The target is the GTP-dependent dephospho-CoA kinase from Candidatus Marsarchaeota.

Target sequence: MPRLVWTLPLKLRPKLARPLDKVYSAHEFEKLISRVNPRRLVTVGDIVTASVIQKGIVPKIGIIDGKTKRERTDINLPFNLKKAKTWNPAGSISLDAIFTLRLLIFKKSPYILFIEGEEDLLTIPALILCPNGYTVCYGQPDMGVVCIKVNKNKRGLALSIFRQMEARLYE

Starting nanobody, numbered sequentially: QVQLVESGGGLVQAGGSLRLSCAASGSITINRDTGWYRQAPGKQRELVAAINADGDIEYADSVKGRFTLSRDNAKNTVYLQMNSLKPEDTAVYYCNVFRLGYYWGQGTQVTVSS

Predicted complex (target, then binder):
């Protein structure tokens, strides 16, 4: 059965190289996550997810690389934390990941979502699918952590980016 | 810590060839958007060649037909074969990986003498 993915066209990279919202230093990020409702927090990336869990905060969804998880054993997950897994190839957004993310957003319990592949672009569907008032955080190279409070404008930005991605079928 | 290491630069006469390599280490992979940029003294950094996760390749018009980008996912390395080099190709060449932002290497100097 062919699997549908969207890939990032080369021309879109400069737009995504800019942070999608405010960049938080380590100190600012600690203050932010102490004020955010964890049930409305989505973290994208192993480092961001590990940092909030190490402070005793369990995000609604923590999205991590399943490959990196097996190579890094310093993430201490609560024993009863629910886990899900999906496929998302590097540099892409898969339909599988979109459906899984949608399901987890509407579950009552928090989840760790393990990605077979790479997780960074899943920031985009997280912004599209999460209700207003959710906070989505991801790491920005050499700058810090970017955190976005989901609202109509930020969802619109994420949707405009997704519409520019190119659909492919994988065999 | 993530690191991109370029190699293969040097001095070459016009018409000559060089092969640049960029090896990625740490948690970063090159089987996604990667590429080569260059910066001549006093100029802005410009795209030379880039490849995405699907293998689609884009070349700057100034290098098209002379430069060839390739990728070895098993070695986590991207290559730039530079043929028919011109003095105008003199620059520091940087590789990068895009992952919601650019990860850059330290650069390797290419000098093309007339």
């Amino acid at each position: 059965m062919p699997r549908l993915v969207w890939t990032l066209p080369l021309k879109l990279r400069p737009k995504l190289a800019r942070p999608l919202d405010k960049v938080y230093s380590a100190h600012e990020f600690e203050k932010l996550i102490s004020r955010v409702n964890p049930r409305r927090l989505v973290t994208v990336g192993d480092i961001v997810t590990a940092s909030v869990i190490q402070k005793g905060i369990v995000p609604k969804i923590g999205i991590i690389d399943g490959k990196t998880k097996r190579e890094r054993t310093d993430i201490n997950l609560p024993f009863n934390l629910k886990k899900a897994k999906t496929w998302n190839p590097a540099g892409s957004i898969s339909l599988d990941a979109i459906f899984t993310l949608r399901l987890l957003i509407f579950k009552k319990s928090p989840y760790i979502l393990f990605i077979e592949g790479e997780e960074d672009l899943l920031t985009i569907p997280a912004l599209i699918l999460c209700p207003n008032g959710y906070t989505v955080c991801y790491g920005q190279p050499d700058m810090g952590v970017v955190c976005i409070k989901v609202n109509k404008n930020k969802r619109g930005l994420a949707l405009s980016i997704f519409r520019q991605m190119e659909a492919r079928l994988y065999e | 810590q993530v690191q991109l290491v370029e190699s293969g630069g040097g001095l070459v006469q016009a018409g000559g060839s060089l092969r640049l390599s960029c090896a990625a280490s740490g948690s970063i992979t090159i089987n996604r958007d990667t590429g080569w940029y260059r910066q001549a003294p006093g100029k802005q950094r410009e795209l030379v060649a880039a490849i995405n996760a699907d293998g689609d390749i884009e070349y700057a018009d100034s290098v098209k037909g002379r430069f060839t980008l390739s990728r070895d996912n098993a070695k986590n390395t991207v290559y730039l074969q530079m043929n028919s080099l011109k003095p105008e190709d003199t620059a520091v060449y940087y590789c990068n990986v895009f992952r919601l932002g650019y990860y850059w290497g330290q650069g390797t100097q290419v000098t093309v003498s007339s």

Every structure and every verdict on binding here comes from computation, not from experiment.

## Candidate 1: F98L/R99K

The CDR3 pair F98L/R99K was predicted to weaken binding severely, leaving no reliable pose. In the starting design, F98 lay against target L8, R13, L16 and A17, while R99 formed salt bridges with target E119 and D120. Both mutations preserved the general chemistry but changed the shape, and this candidate could not separate their effects.

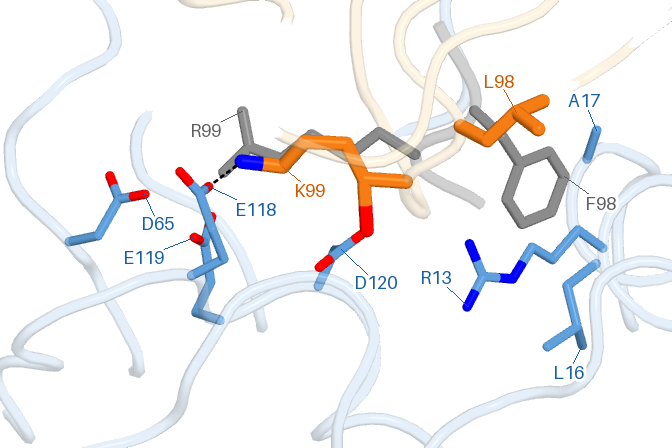
F98L/R99K near target R13, L16, E119 and D120, with old side chains in gray, new ones in orange and target residues in blue. Dashes in these pictures mark polar contacts in a single prediction; the text goes by what most predictions agree on, which may be fewer bonds.

## Candidate 2: T29K/R99H

T29K/R99H was also predicted to be highly damaging, and no convincing complex emerged. T29, in CDR1, had only grazed target E118. Histidine is shorter than arginine and mostly neutral, so it probably could not replace R99's salt bridges, although T29K may have contributed.

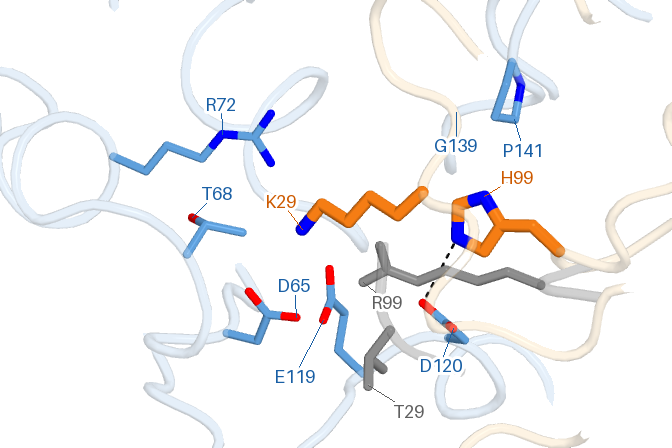
T29K/R99H, with target residues including E119 and D120.

## Candidate 3: I57F

In CDR2, I57F was predicted to weaken binding sharply. The incumbent's isoleucine made only glancing contact with target L10, which hardly explains why the variant had no dependable pose.

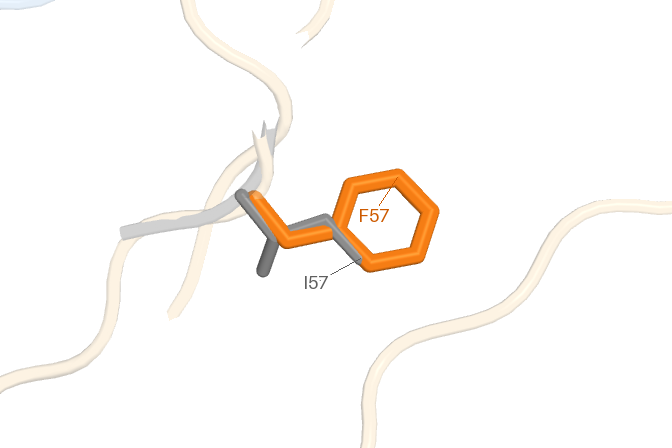
I57F overlaid on the incumbent's pose, with no target residue near enough to draw.

## Candidate 4: F98Y

F98Y added a single hydroxyl and was predicted to be very damaging, with no trustworthy placement on the target. The nanobody's F98 sat in a largely nonpolar site formed by target L8, R13, L16 and A17, which may have offered neither room nor a partner for a polar tip.

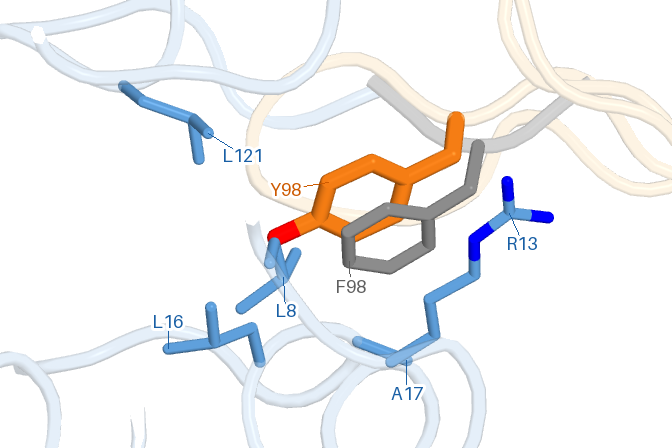
F98Y among target L8, R13, L16, A17 and L121.

## Candidate 5: N96S

At the base of CDR3, N96S was predicted to strengthen binding and became the incumbent. Neither asparagine nor serine touched the target consistently, so the contacts offer no explanation. The smaller side chain may have helped the loop settle.

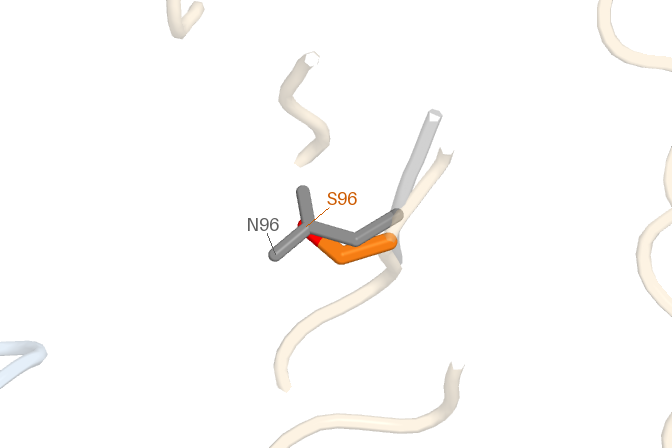
N96S, with no target residue within drawing range.

## Candidate 6: N31L

The CDR1 mutation N31L was predicted to weaken binding. Asparagine had brushed target A90, whereas leucine found no lasting contact. Next door, the nanobody's R32 lost its packing on target G91 and its salt bridges to E118 and D120. It gained a hydrogen bond to the target's A90 backbone, and A53 and R99 picked up packing, but these apparently did not compensate.

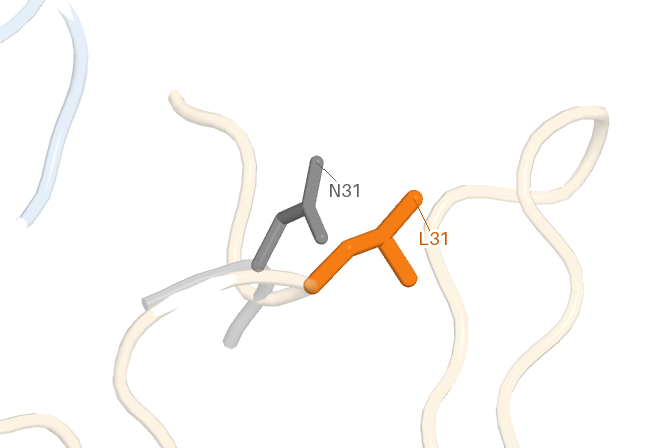
N31L, with no target residue close enough to show.

## Candidate 7: Y102R

With Y102R, in CDR3, binding was predicted to weaken drastically, and the pose became uncertain. Tyrosine had rested on target A17. Arginine is a poor partner for that small nonpolar residue, and its charge may have been repelled by the target's nearby R13.

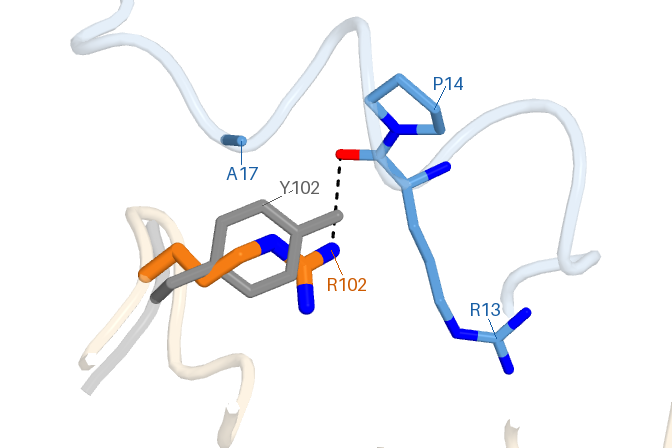
Y102R beside target R13, P14 and A17.

## Candidate 8: D54A

D54A, in CDR2, was predicted to be advantageous and joined N96S in the incumbent. Aspartate had hydrogen-bonded to target T7 and formed a salt bridge with R168, but it also sat close to the negatively charged E166. Alanine kept only the packing on T7. Relief from repulsion, and from the cost of stripping water off a carboxylate, may have outweighed the lost polar bonds.

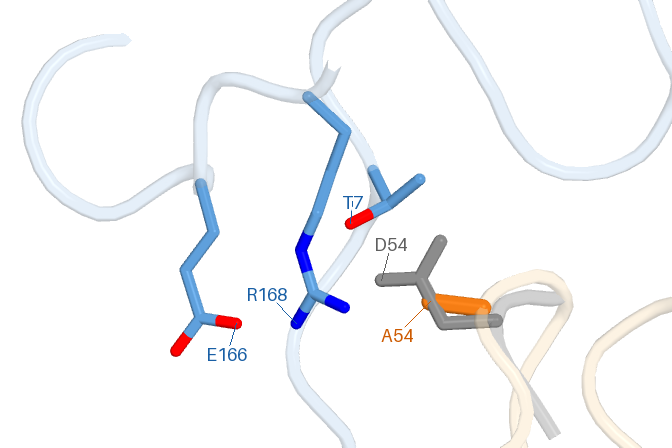
D54A with target T7, E166 and R168.

## Candidate 9: T29E

T29E was predicted to do major damage. Threonine had lightly touched target A90 and E118, and glutamate kept only the faint E118 contact. The nanobody's R32 stopped packing on target A90 and G91, and R99 lost its salt bridge to E119. An extra negative charge beside this acidic patch plausibly unsettled both arginines.

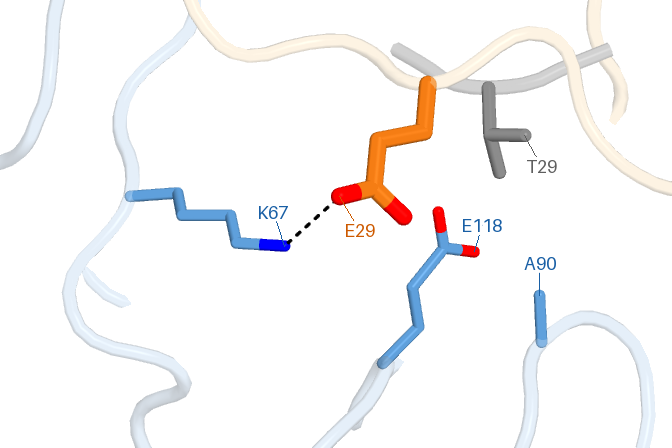
T29E near target K67, A90 and E118.

## Candidate 10: G101R

In CDR3, G101R was predicted to weaken binding. Glycine had skimmed target L16, A17, Q140 and P141, whereas arginine packed on P141 and D142 and formed a salt bridge with the latter. Although some packing appeared elsewhere, the nanobody's L100 lost target L16 and L121, and Y102 lost A17. The new charge pair seemed to come at the expense of the loop's nonpolar fit.

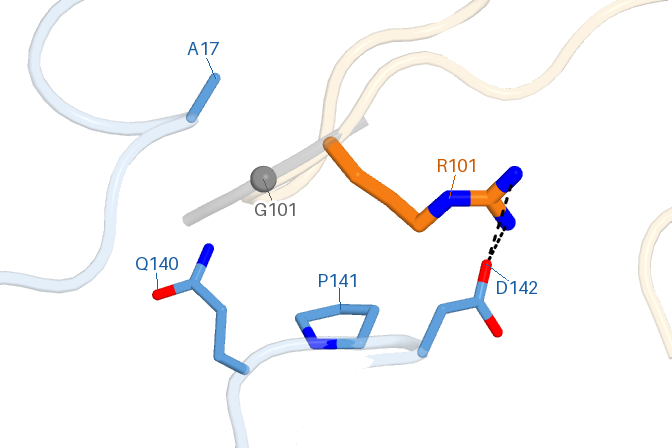
G101R with target A17, Q140, P141 and D142.

## Candidate 11: L100T

L100T was predicted to weaken binding greatly. Leucine had reached from CDR3 to target L16, D120, L121 and Y138. Threonine retained the backbone hydrogen bond to target Q140 but packed only on Y138, suggesting that it was too short and polar to fill the pocket.

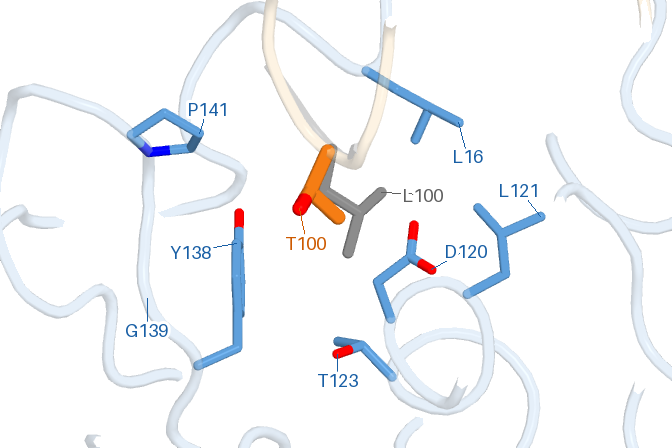
L100T with target residues including L16, D120, L121 and Y138.

## Candidate 12: D33L/R99Y

The combination D33L/R99Y was predicted to be severely damaging and gave no credible pose. In the incumbent, D33 of CDR1 lay against target R13, and R99 formed salt bridges with target E118, E119 and D120. Each mutation removed a charge that complemented its surroundings, so either could have been responsible.

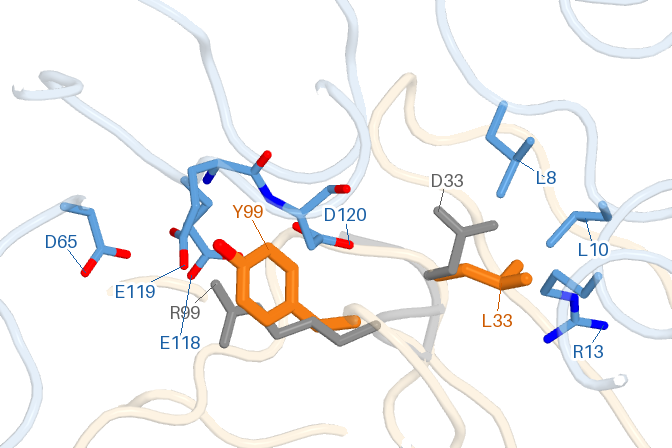
D33L/R99Y overlaid on the incumbent's pose, near target R13, E118, E119 and D120.

## Candidate 13: F98L

On its own, F98L was predicted to strengthen binding, and it entered the incumbent. Leucine gave up target L8 but held on to R13, L16 and A17. The nanobody's L47 and A50 now packed on target R13 in place of D33, and L100 gained a backbone hydrogen bond to target D120. A smaller nonpolar side chain may have let the loop seat better. This result cast suspicion on R99K in the first candidate, though that design also lacked N96S and D54A.

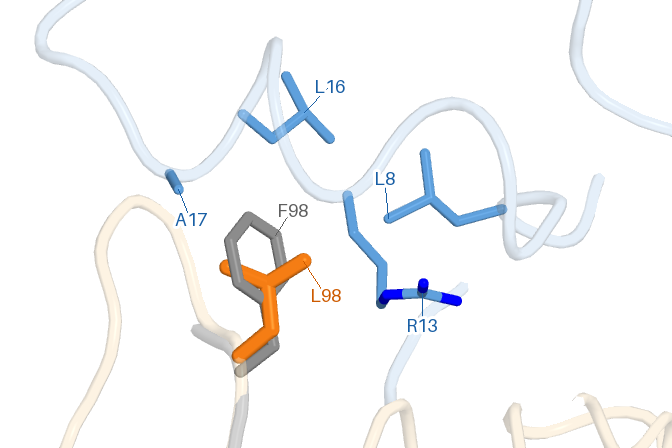
F98L among target L8, R13, L16 and A17.

## Candidate 14: L100K

For L100K, the prediction was a steep loss of binding, with no well-defined complex. The incumbent's leucine nestled against target D120, L121, T123 and Y138. Even with an aspartate nearby, burying a charge there was probably costly. Like the threonine result, this pointed to a need for nonpolar bulk.

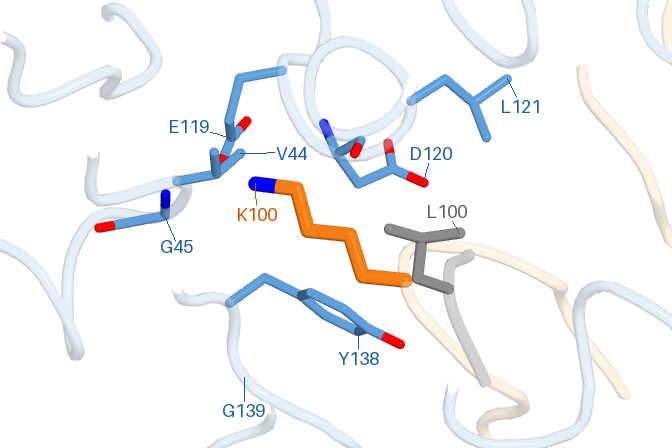
L100K overlaid on the incumbent's pose, near target D120, L121 and Y138.

## Candidate 15: Y102K

Y102K was predicted to be strongly damaging. Lysine still packed on target A17 and added a hydrogen bond between their backbones, but the whole pose shifted. The nanobody's S27 lost its packing on target K67, and R32 lost A90 and G91. New polar contacts, including salt bridges from R32 to target E119 and from D33 to target R13, did not make up for the change. As with arginine, positive charge seemed ill-suited to this position.

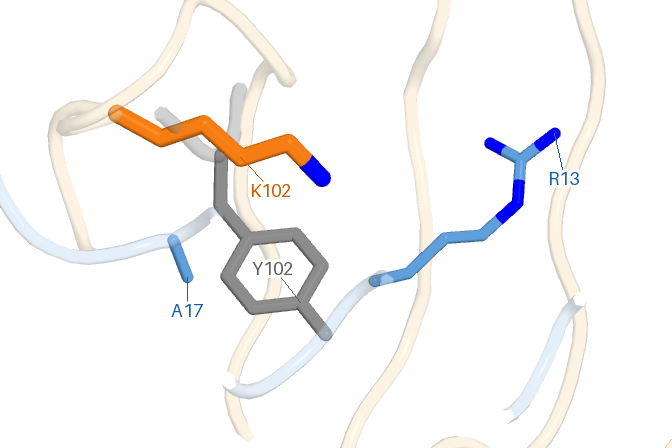
Y102K beside target R13 and A17.

## Candidate 16: Y102L/Y103L

The CDR3 pair Y102L/Y103L was predicted to be advantageous and was carried forward. L102 preserved the packing on target A17, while L103 only brushed target P141 and D142, where tyrosine had packed on P141. Target R13 changed partners, forming a salt bridge with the nanobody's D33 and leaving L47, A50 and E58. Neither mutation was tested alone, so the gain could not be assigned to one of them.

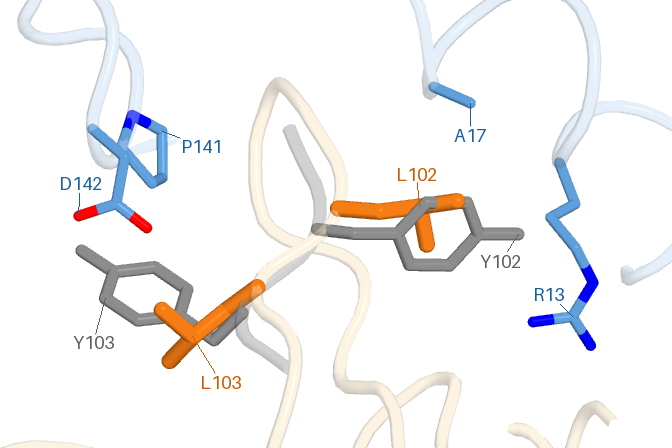
Y102L/Y103L with target R13, A17, P141 and D142.

## What the predictions favor

The best design carried D54A/N96S/F98L/Y102L/Y103L. It had a confidently modelled interface and was predicted to bind far better than the starting nanobody.

Final sequence: QVQLVESGGGLVQAGGSLRLSCAASGSITINRDTGWYRQAPGKQRELVAAINAAGDIEYADSVKGRFTLSRDNAKNTVYLQMNSLKPEDTAVYYCSVLRLGLLWGQGTQVTVSS

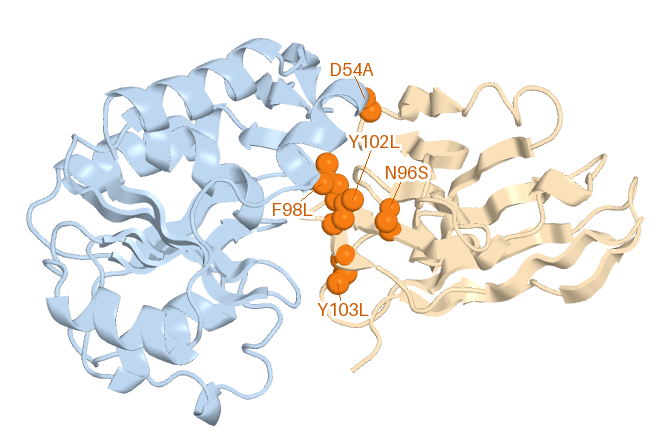
The whole final complex, with the target in pale blue, the nanobody in pale orange and the mutated side chains as orange spheres.

The predictions favor a nonpolar CDR3 surface supported by complementary charges. Leucine suits binder position 98, against target R13 and L16, and position 100, against D120, L121, T123 and Y138. Position 102 takes an uncharged, hydrophobic side chain over target A17, and 103 need not be aromatic. Glycine at 101 keeps the loop close enough for a backbone hydrogen bond with target L16.

The target's acidic E118, E119 and D120 are best met by arginines at binder positions 32 and 99, and its R13 by D33. The case for these rests on contacts and combined mutations, since none was changed alone. Small, neutral residues are favored at binder positions 54 and 96.

The predictions argue against a hydroxyl on the ring at 98, a short polar or charged residue at 100, positive charge at 101 or 102, and negative charge at 29 or 54. Even the peripheral N31 and I57 were better kept than swapped for leucine and phenylalanine, respectively. A new salt bridge was not worth having when it disturbed the packing around it.